# Supplementary Note: Residue Replacements in a Computed Minibinder Interface

The target was a putative restriction endonuclease domain-containing protein from Bacteria.

Target sequence: MNQPAIQDATYEDLLQVPDHLVAEIIHGQLVTHPRPAPRHAHARSSLGDELVSPFDKGRGGPGGWWILDEPELHLGAGVLLPDLAGWCRERLPRLPETAWFELAPDWVCEVRSASTARVDRMEKLPIYAAAGVRHAWLIDPDLRTLEAFENHDGRWLLWAAQENDNPVQLPPFDAISFPLDALWAD

Starting binder, 87 residues: MLKLIIETKATVKDKDGEIKKVTVVYDSETDEWTIIDNDSGISEKDAEYLAKQSLSRKGFNMFKIDEDDFSDDYEILKDEIFLEIVN

Backbone model:
């Protein structure tokens, strides 16, 4: 019998997606998009450069974090790949042996692309909030903005909006300051 | 079926120097702005303008705001914006 409505996607469905696409499962739907544009990739790498040394390695900062590029998260039935995510090592003393995480991160960061901007804000933020992620950063390399949110009982408080070259010293990484224009390619 | 709820809490000063507070909620499903806490009788039109002005101040560009919509009667002293996504 033909089923005109899309059935809930499974992880097996995600594993069948061609390697040149990025795939997620959001509210039961398989969502695919191309690999990110260079501006997106550069912003993500540049943010990692600012955060990994002080927070993951404890060099020039307090340490105490795992900070990972594109970790695969299994949050409820969802399978999400934020651009960056972080866990306090007190909550996650050792990295899992699986290729994915079932423990929600303490911080996520999404770098906007045209194909994902609404999904990040309207669909992924709610999943992160329900999973207990405490902090979320949304970065737009075209608008040169960073929005930082804090989870208050499932609601996202807009903590700060920064633009262009504003200094960034924001939770949960407010032990350091870096200029926001470190993330922009031009 | 997800809807976005945006709650804006604003503390403002009127022309007389009086401090006033208003809480305005936007519901993306109905596209309606509702006052839920207004201790000084700010008009519905002004409350909606203050909420949109607060969003614009924070760089939150979801809503189109033109100059005719900005309230001249109040100065925003403090604001908080909460996003809640409801299933």
């Amino acid at each position: 019998m033909n089923q005109p409505a899309i059935q809930d996607a499974t992880y097996e469905d995600l594993l069948q997606v061609p390697d040149h696409l990025v795939a997620e499962i959001i509210h039961g739907q398989l969502v695919t998009h191309p690999r990110p544009a260079p501006r997106h990739a550069h912003a993500r790498s540049s943010l990692g450069d600012e955060l990994v040394s002080p927070f993951d390695k404890g060099r020039g900062g307090p340490g105490g974090w795992w900070i990972l590029d594109e970790p695969e998260l299994h949050l409820g039935a969802g399978v999400l790949l934020p651009d960056l995510a972080g866990w306090c090592r007190e909550r996650l003393p050792r990295l899992p042996e699986t290729a994915w995480f079932e423990l929600a991160p303490d911080w996520v960061c999404e770098v906007r692309s045209a194909s994902t901007a609404r999904v990040d804000r309207m669909e992924k933020l709610p999943i992160y909030a329900a999973a207990g992620v405490r902090h979320a950063w949304l970065i737009d390399p075209d608008l040169r903005t960073l929005e930082a949110f804090e989870n208050h009982d499932g609601r996202w408080l807009l903590w700060a909006a920064q633009e262009n070259d504003n200094p960034v010293q924001l939770p949960p990484f407010d032990a350091i300051s870096f200029p926001l224009d470190a993330l922009w390619a031009d | 079926m997800l809807k976005l709820i945006i709650e804006t809490k604003a503390t403002v000063k009127d022309k007389d120097g009086e401090i006033k507070k208003v809480t305005v909620v936007y519901d993306s499903e109905t596209d309606e702005w509702t006052i839920i806490d207004n201790d000084s009788g700010i008009s519905e039109k002004d409350a909606e303008y203050l909420a949109k002005q607060s969003l614009s101040r924070k760089g939150f560009n979801m809503f189109k705001i033109d100059e005719d919509d900005f309230s001249d009667d109040y100065e925003i002293l403090k604001d908080e914006i909460f996003l809640e996504i409801v299933n």

Every structure described here, and every change in binding, is a computational model's prediction and not a laboratory observation.

## Strands 1 and 4 against M122 and H152

Trial 1 made the replacement L4V in strand 1 of the binder. It was predicted to be harmless, scoring level with the starting design, and it was not carried forward. L4 had packed against the target's M122, whereas V4 kept no lasting contact with the target. Elsewhere, binder E80 gained packing on target L157 and binder E84 lost its packing on target R155. Valine is nonpolar like leucine but shorter, which probably explains the lost reach to M122; that contact seems to have contributed little.

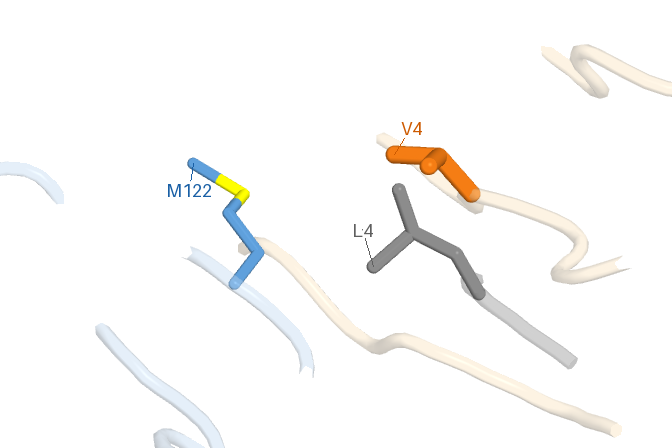
L4V in the binder beside target residue M122, with the old side chain in gray, the new one in orange and the target's residue in blue. Here and below, any dashes link polar atoms that lie close in one sampled model; the text goes by what most predictions agree on, which may be fewer bonds.

Trial 2 combined L4I in strand 1 with F82A in strand 4. The predicted effect was strongly negative, so the starting design remained the best design so far. Before the change, L4 packed on target M122, and F82 lay against target residues H152, R155 and L157. The model could not place the double variant reliably, so its new contacts are unknown. Alanine lacks the large aromatic ring of phenylalanine, and losing that packing may have been costly, but the pair does not show how much each replacement contributed.

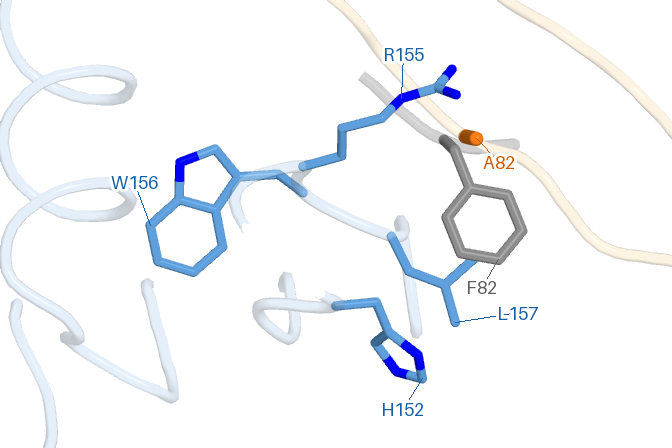
F82A in the binder, shown with target residues H152, R155, W156 and L157.

## Strand 4 and the charges around R155

Trial 3 tested I81L, also in strand 4. Predicted affinity fell, and the replacement was dropped. I81 had packed on target L158 and shared a backbone-to-backbone hydrogen bond with the same residue. With L81 the model gave no dependable placement, so the fate of those contacts cannot be read. Isoleucine and leucine are equally nonpolar and the same size, so the different branching of the side chain is the likelier cause, though this remains an inference.

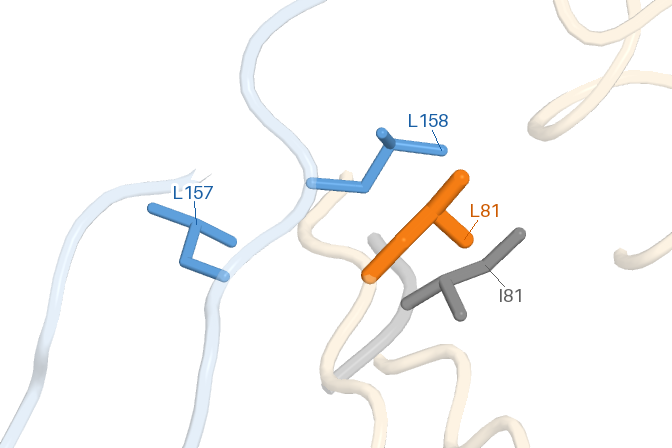
I81L in the binder, shown with target residues L157 and L158.

Trial 4 paired E7M in strand 1 with E84K in strand 4. The double variant scored far below the best design so far and was set aside. Both original side chains met the target's R155: E7 through a salt bridge, E84 by packing. The variant's position on the target was too uncertain to reveal what replaced them. The pair removed two negative charges near a positively charged arginine and added a positive one, a plausible reason for the large predicted loss. Which replacement mattered more was left open.

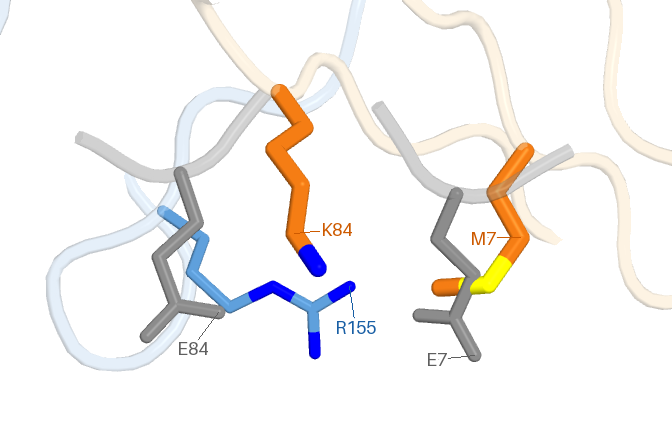
E7M and E84K in the binder, both shown with target residue R155.

Trial 5 joined I81L to I85M, two replacements in strand 4. The result was a predicted loss, and neither was kept. I81 had the packing and backbone hydrogen bond with target L158 already described, while I85 packed on target P126. Again the model was unsure where the variant sat, so no new contacts can be given. I81L had already been harmful by itself, which may account for the fall; the effect of I85M could not be separated from it.

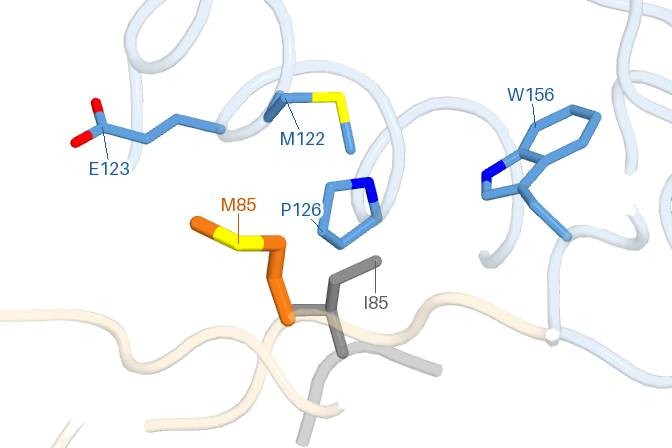
I85M in the binder, shown with target residues M122, E123, P126 and W156.

## The F60 loop and the amino-terminal end

Trial 6 replaced two aromatic residues together, F60A in the loop after helix 1 and F82D in strand 4. Predicted affinity fell steeply, and the starting design still stood. F60 had packed on target residues R121, F149 and L158, and F82 on H152, R155 and L157. The variant's pose was not trustworthy enough to show any successor contacts. Both replacements removed a large aromatic side chain, so lost packing is a reasonable explanation, but the trial cannot divide the blame between positions 60 and 82.

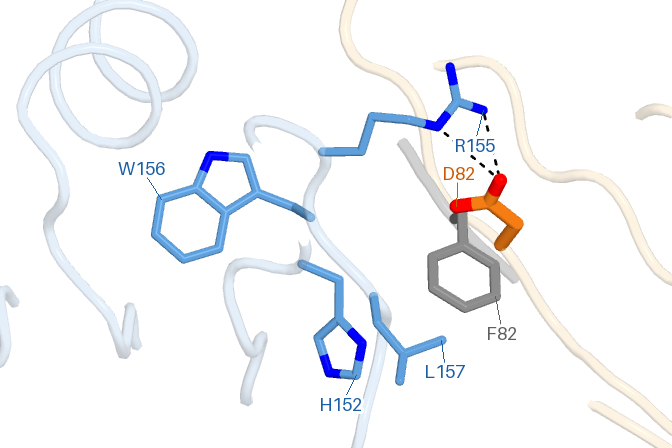
F82D in the binder, shown with target residues H152, R155, W156 and L157.

Trial 7 made L2M, near the binder's amino terminus, together with L4V. The pair was predicted to be harmless, with no real change in score, and was not adopted. L2 had packed on target E123; M2 reached V119, M122 and E123. V4 kept only a slight touch on M122, where L4 had packed. Binder F60 also gained packing on target E147 and I85 on L125, while E84 lost R155. Methionine's long, flexible, nonpolar side chain suits the wider reach at position 2, yet these gains brought no predicted benefit overall.

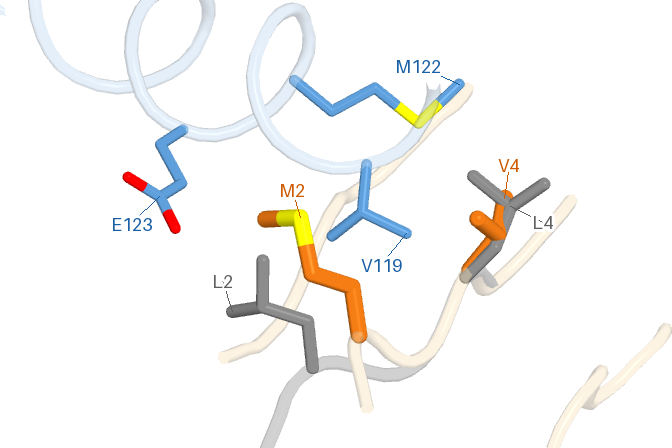
L2M and L4V in the binder near target residues V119, M122 and E123, with the old binder laid onto the new pose.

Trial 8 made a single loop replacement, D68N. It left the predicted affinity essentially unchanged, and the starting design was retained. Neither D68 nor N68 had a lasting contact with the target. The replacement removed a negative charge while keeping the side chain's size, and the likely reason for its small effect is simply that the position lay away from the interface.

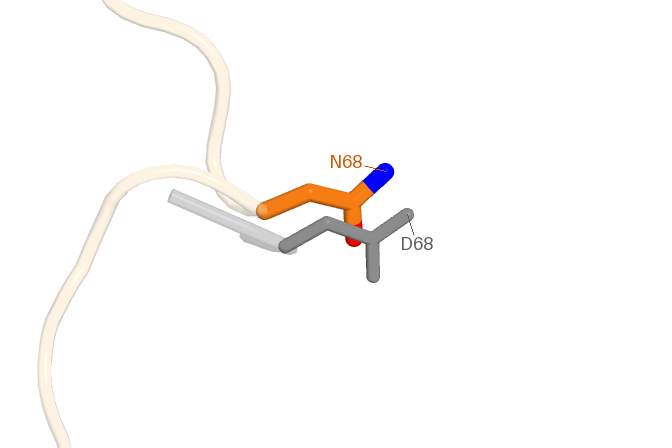
D68N in the binder, with the old binder laid onto the new pose and no target residue close enough to be drawn.

## Position 83 and its neighbors in strand 4

Trial 9 made L83F in strand 4. This gave a large predicted gain, and the variant became the best design so far. L83 had packed on target F149 and formed a backbone-to-backbone hydrogen bond with W156. F83 kept both and added packing on M122 and L158. The binder also shifted in its modelled pose: K58 gained a backbone-to-backbone hydrogen bond with target A161, and F60 gained packing on E147. The larger aromatic side chain probably helped by covering more of the nonpolar surface, although the shift may have contributed too.

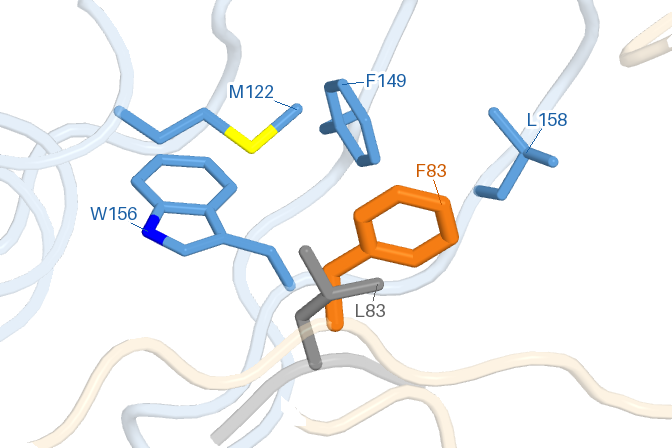
L83F in the binder, shown with target residues M122, F149, W156 and L158.

Trial 10, now starting from the design with F83, made E80K in strand 4. The reversal of charge was predicted to be harmless: the score barely moved, and E80 was kept. Both E80 and K80 packed on the target's L157. Glutamate and lysine each have a nonpolar stretch in the side chain that can lie against a leucine, which may be why the change of charge mattered so little here.

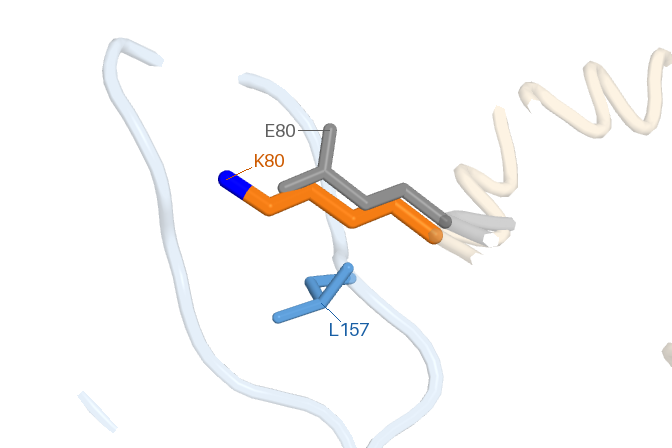
E80K in the binder, shown with target residue L157.

## F60, L4 and the middle of strand 4

Trial 11 made F60S in the loop. Predicted affinity stayed about where it was, and the best design so far kept its phenylalanine. F60 had packed on target residues E147 and L158. S60 lost both and made only a faint contact with A161. Serine is small and polar, so this loss of packing would ordinarily be expected to cost something; the modelled contacts do not explain why it did not.

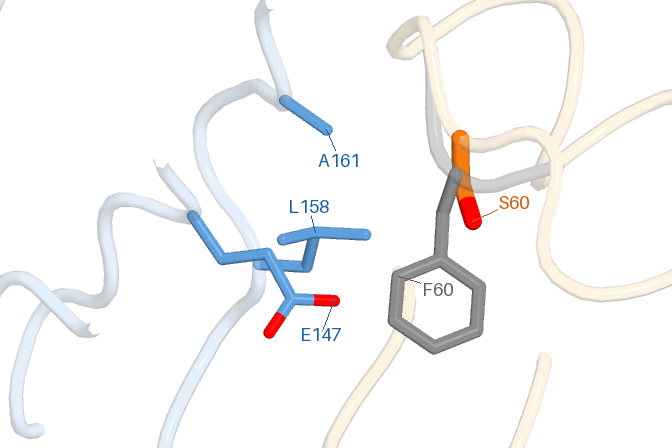
F60S in the binder, shown with target residues E147, L158 and A161.

Trial 12 returned to strand 1 with L4M. The replacement was predicted to be harmful, and L4 was retained. The contact itself survived, since L4 and M4 both packed on the target's M122. Leucine and methionine are both nonpolar, and nothing in the modelled contacts accounts for the drop.

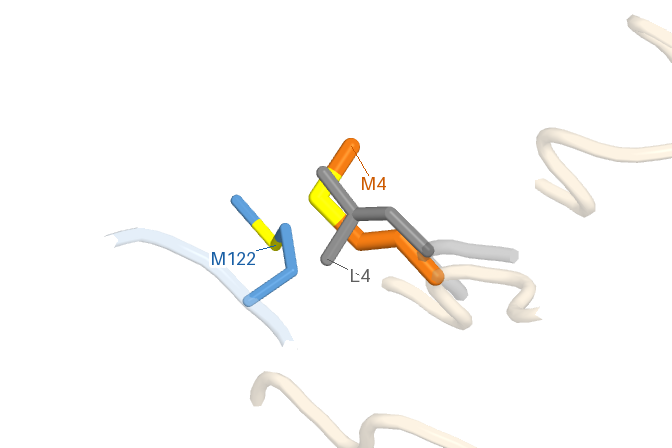
L4M in the binder, shown with target residue M122.

Trial 13 made F82E, this time as the only replacement. It scored far below the best design so far and was rejected. F82 had packed on target residues H152, R155 and L157, and the model had little confidence in where the E82 variant bound. Glutamate could in principle attract the positively charged R155, but it cannot replace the packing of an aromatic ring. That lost packing is the probable cause, and it also fits the large losses seen when F82A and F82D were made alongside other replacements.

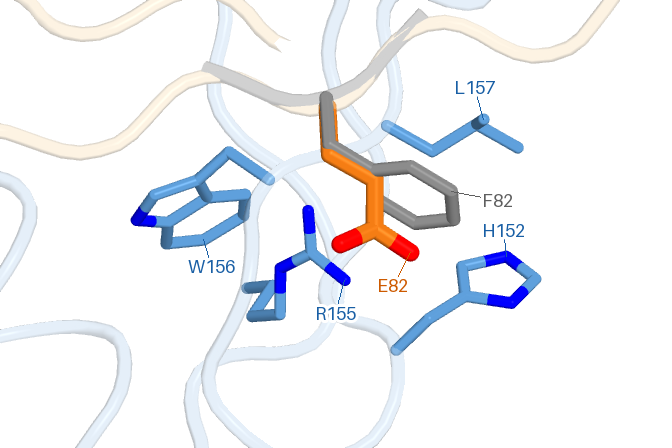
F82E in the binder near target residues H152, R155, W156 and L157, with the variant laid onto the earlier design's pose.

Trial 14 repeated I81L, now in the presence of F83. The predicted effect was again negative, and this time large, so I81 stayed. I81 packed on target L158 and held its backbone-to-backbone hydrogen bond there; the L81 variant could not be placed with any assurance. As before, the two side chains match in size and polarity, leaving their difference in shape as the likelier explanation. The improved neighbor at position 83 did not make leucine acceptable.

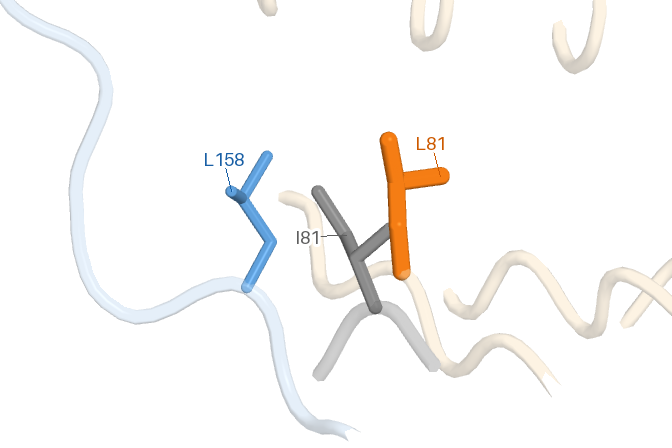
I81L in the binder carrying F83, shown with target residue L158.

## K58 and the loop after helix 1

Trial 15 combined K58L, at the end of helix 1, with F82S in strand 4. A large predicted loss followed, and neither replacement was carried forward. K58 had packed on target L158 and shared a backbone-to-backbone hydrogen bond with A161, while F82 had its usual packing on H152, R155 and L157. The model offered no reliable view of the variant's contacts. Serine's small, polar side chain cannot supply the aromatic packing of F82, a likely contributor; the part played by K58L remains unknown.

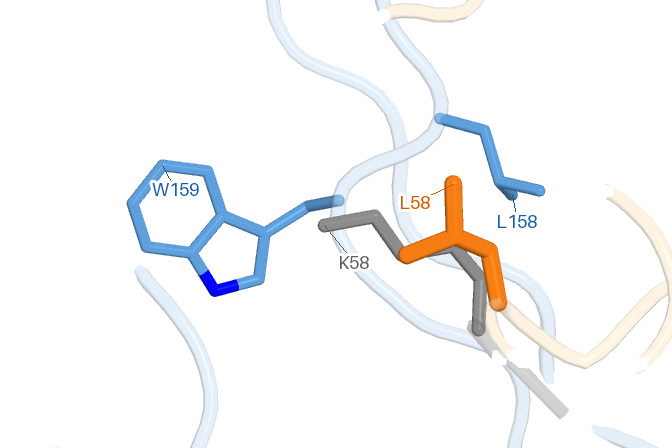
K58L in the binder near target residues L158 and W159, with the variant laid onto the earlier design's pose.

Trial 16 paired K58T with F83W. Together they scored below the best design so far, which was left unchanged. T58 only grazed target residues E147 and L158, without K58's packing or its backbone hydrogen bond to A161. W83 kept the backbone hydrogen bond with W156 and packed on R121, L125, P126, F149 and W156, but no longer on M122 or L158. The pose shifted, L2 lost E123, and F60 exchanged E147 and L158 for R121, while the backbone of G59 gained a hydrogen bond to E147. Tryptophan's greater bulk may have forced the rearrangement, but K58T could also have caused the loss.

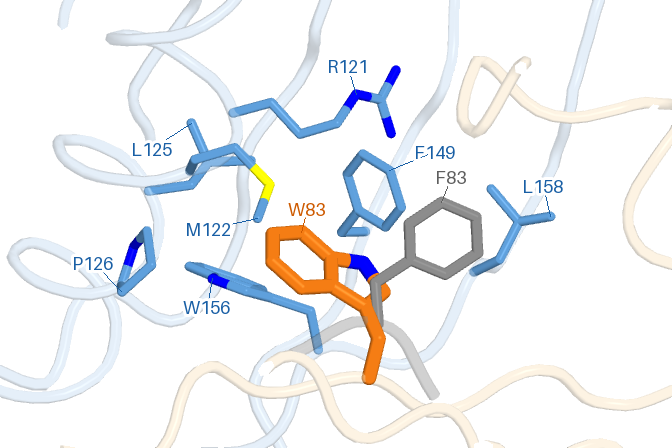
F83W in the binder, shown with target residues R121, M122, L125, P126, F149, W156 and L158.

Trial 17 made F60Y and M62R, two replacements in the same loop. The predicted effect was positive, and the pair was carried forward as the new best design so far. Y60 packed on target residues E147 and L158, just as F60 had. M62 had made no lasting contact, whereas R62 formed a salt bridge with target E147, although it also sat near the like-charged R121. F83 lost its packing on M122. The new pairing of opposite charges is a plausible source of the gain, but F60Y was never tested alone.

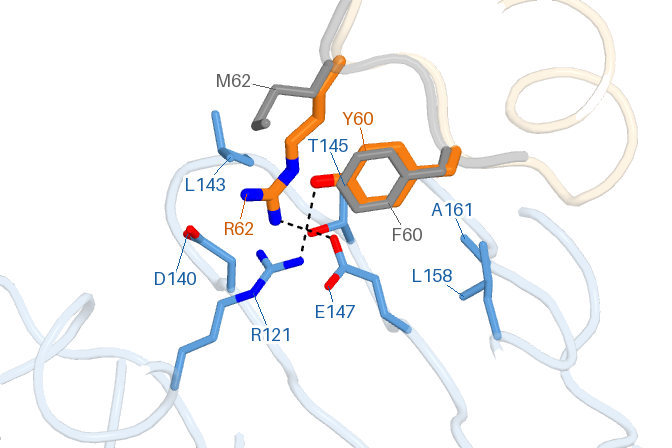
F60Y and M62R in the binder, shown with target residues R121, D140, L143, T145, E147, L158 and A161.

## The overall best design

The design from trial 17 was the overall best, with a predicted affinity far above that of the starting binder. It carried three replacements: F60Y, M62R and L83F.

Final binder: MLKLIIETKATVKDKDGEIKKVTVVYDSETDEWTIIDNDSGISEKDAEYLAKQSLSRKGYNRFKIDEDDFSDDYEILKDEIFFEIVN

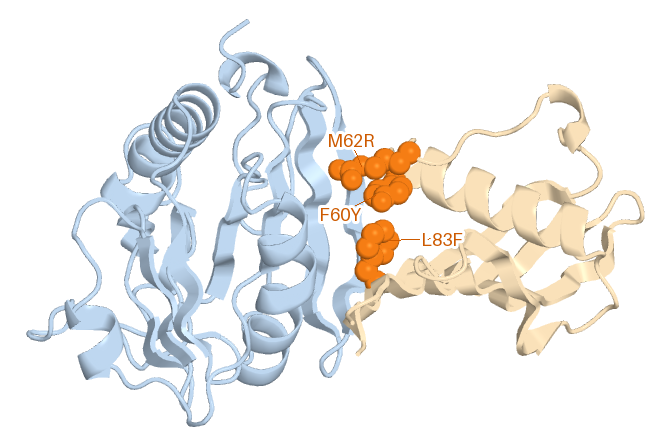
The whole final complex, with the target in pale blue, the binder in pale orange and the side chains at positions 60, 62 and 83 as orange spheres.

## What this target wants from a binder

The predictions favor a nonpolar strand 4 laid along the target's H152 to L158 stretch. Position 82 should stay a phenylalanine: glutamate was harmful alone, and alanine, aspartate and serine each appeared in variants with large losses. Position 81 should stay isoleucine, since leucine was harmful both times it was tested alone. Position 83 favors phenylalanine over leucine, for packing around F149 and L158; tryptophan remains unresolved because it came with K58T.

Charge appears useful where it meets its opposite. An acidic residue at position 7 faces the target's R155, and an arginine at 62 can pair with E147, but neither effect was isolated. Keeping K58 is the cautious choice for the same reason. At position 60, serine did no predicted harm, so an aromatic there looks optional, and tyrosine's own value is unknown.

Other positions look more permissive. At position 4, valine was harmless but methionine harmful, while isoleucine was not tested alone. E80K and D68N changed little, so effort there seems less rewarding. Above all, the predictions advise against giving up the aromatic side chain at 82 or reshaping the one at 81.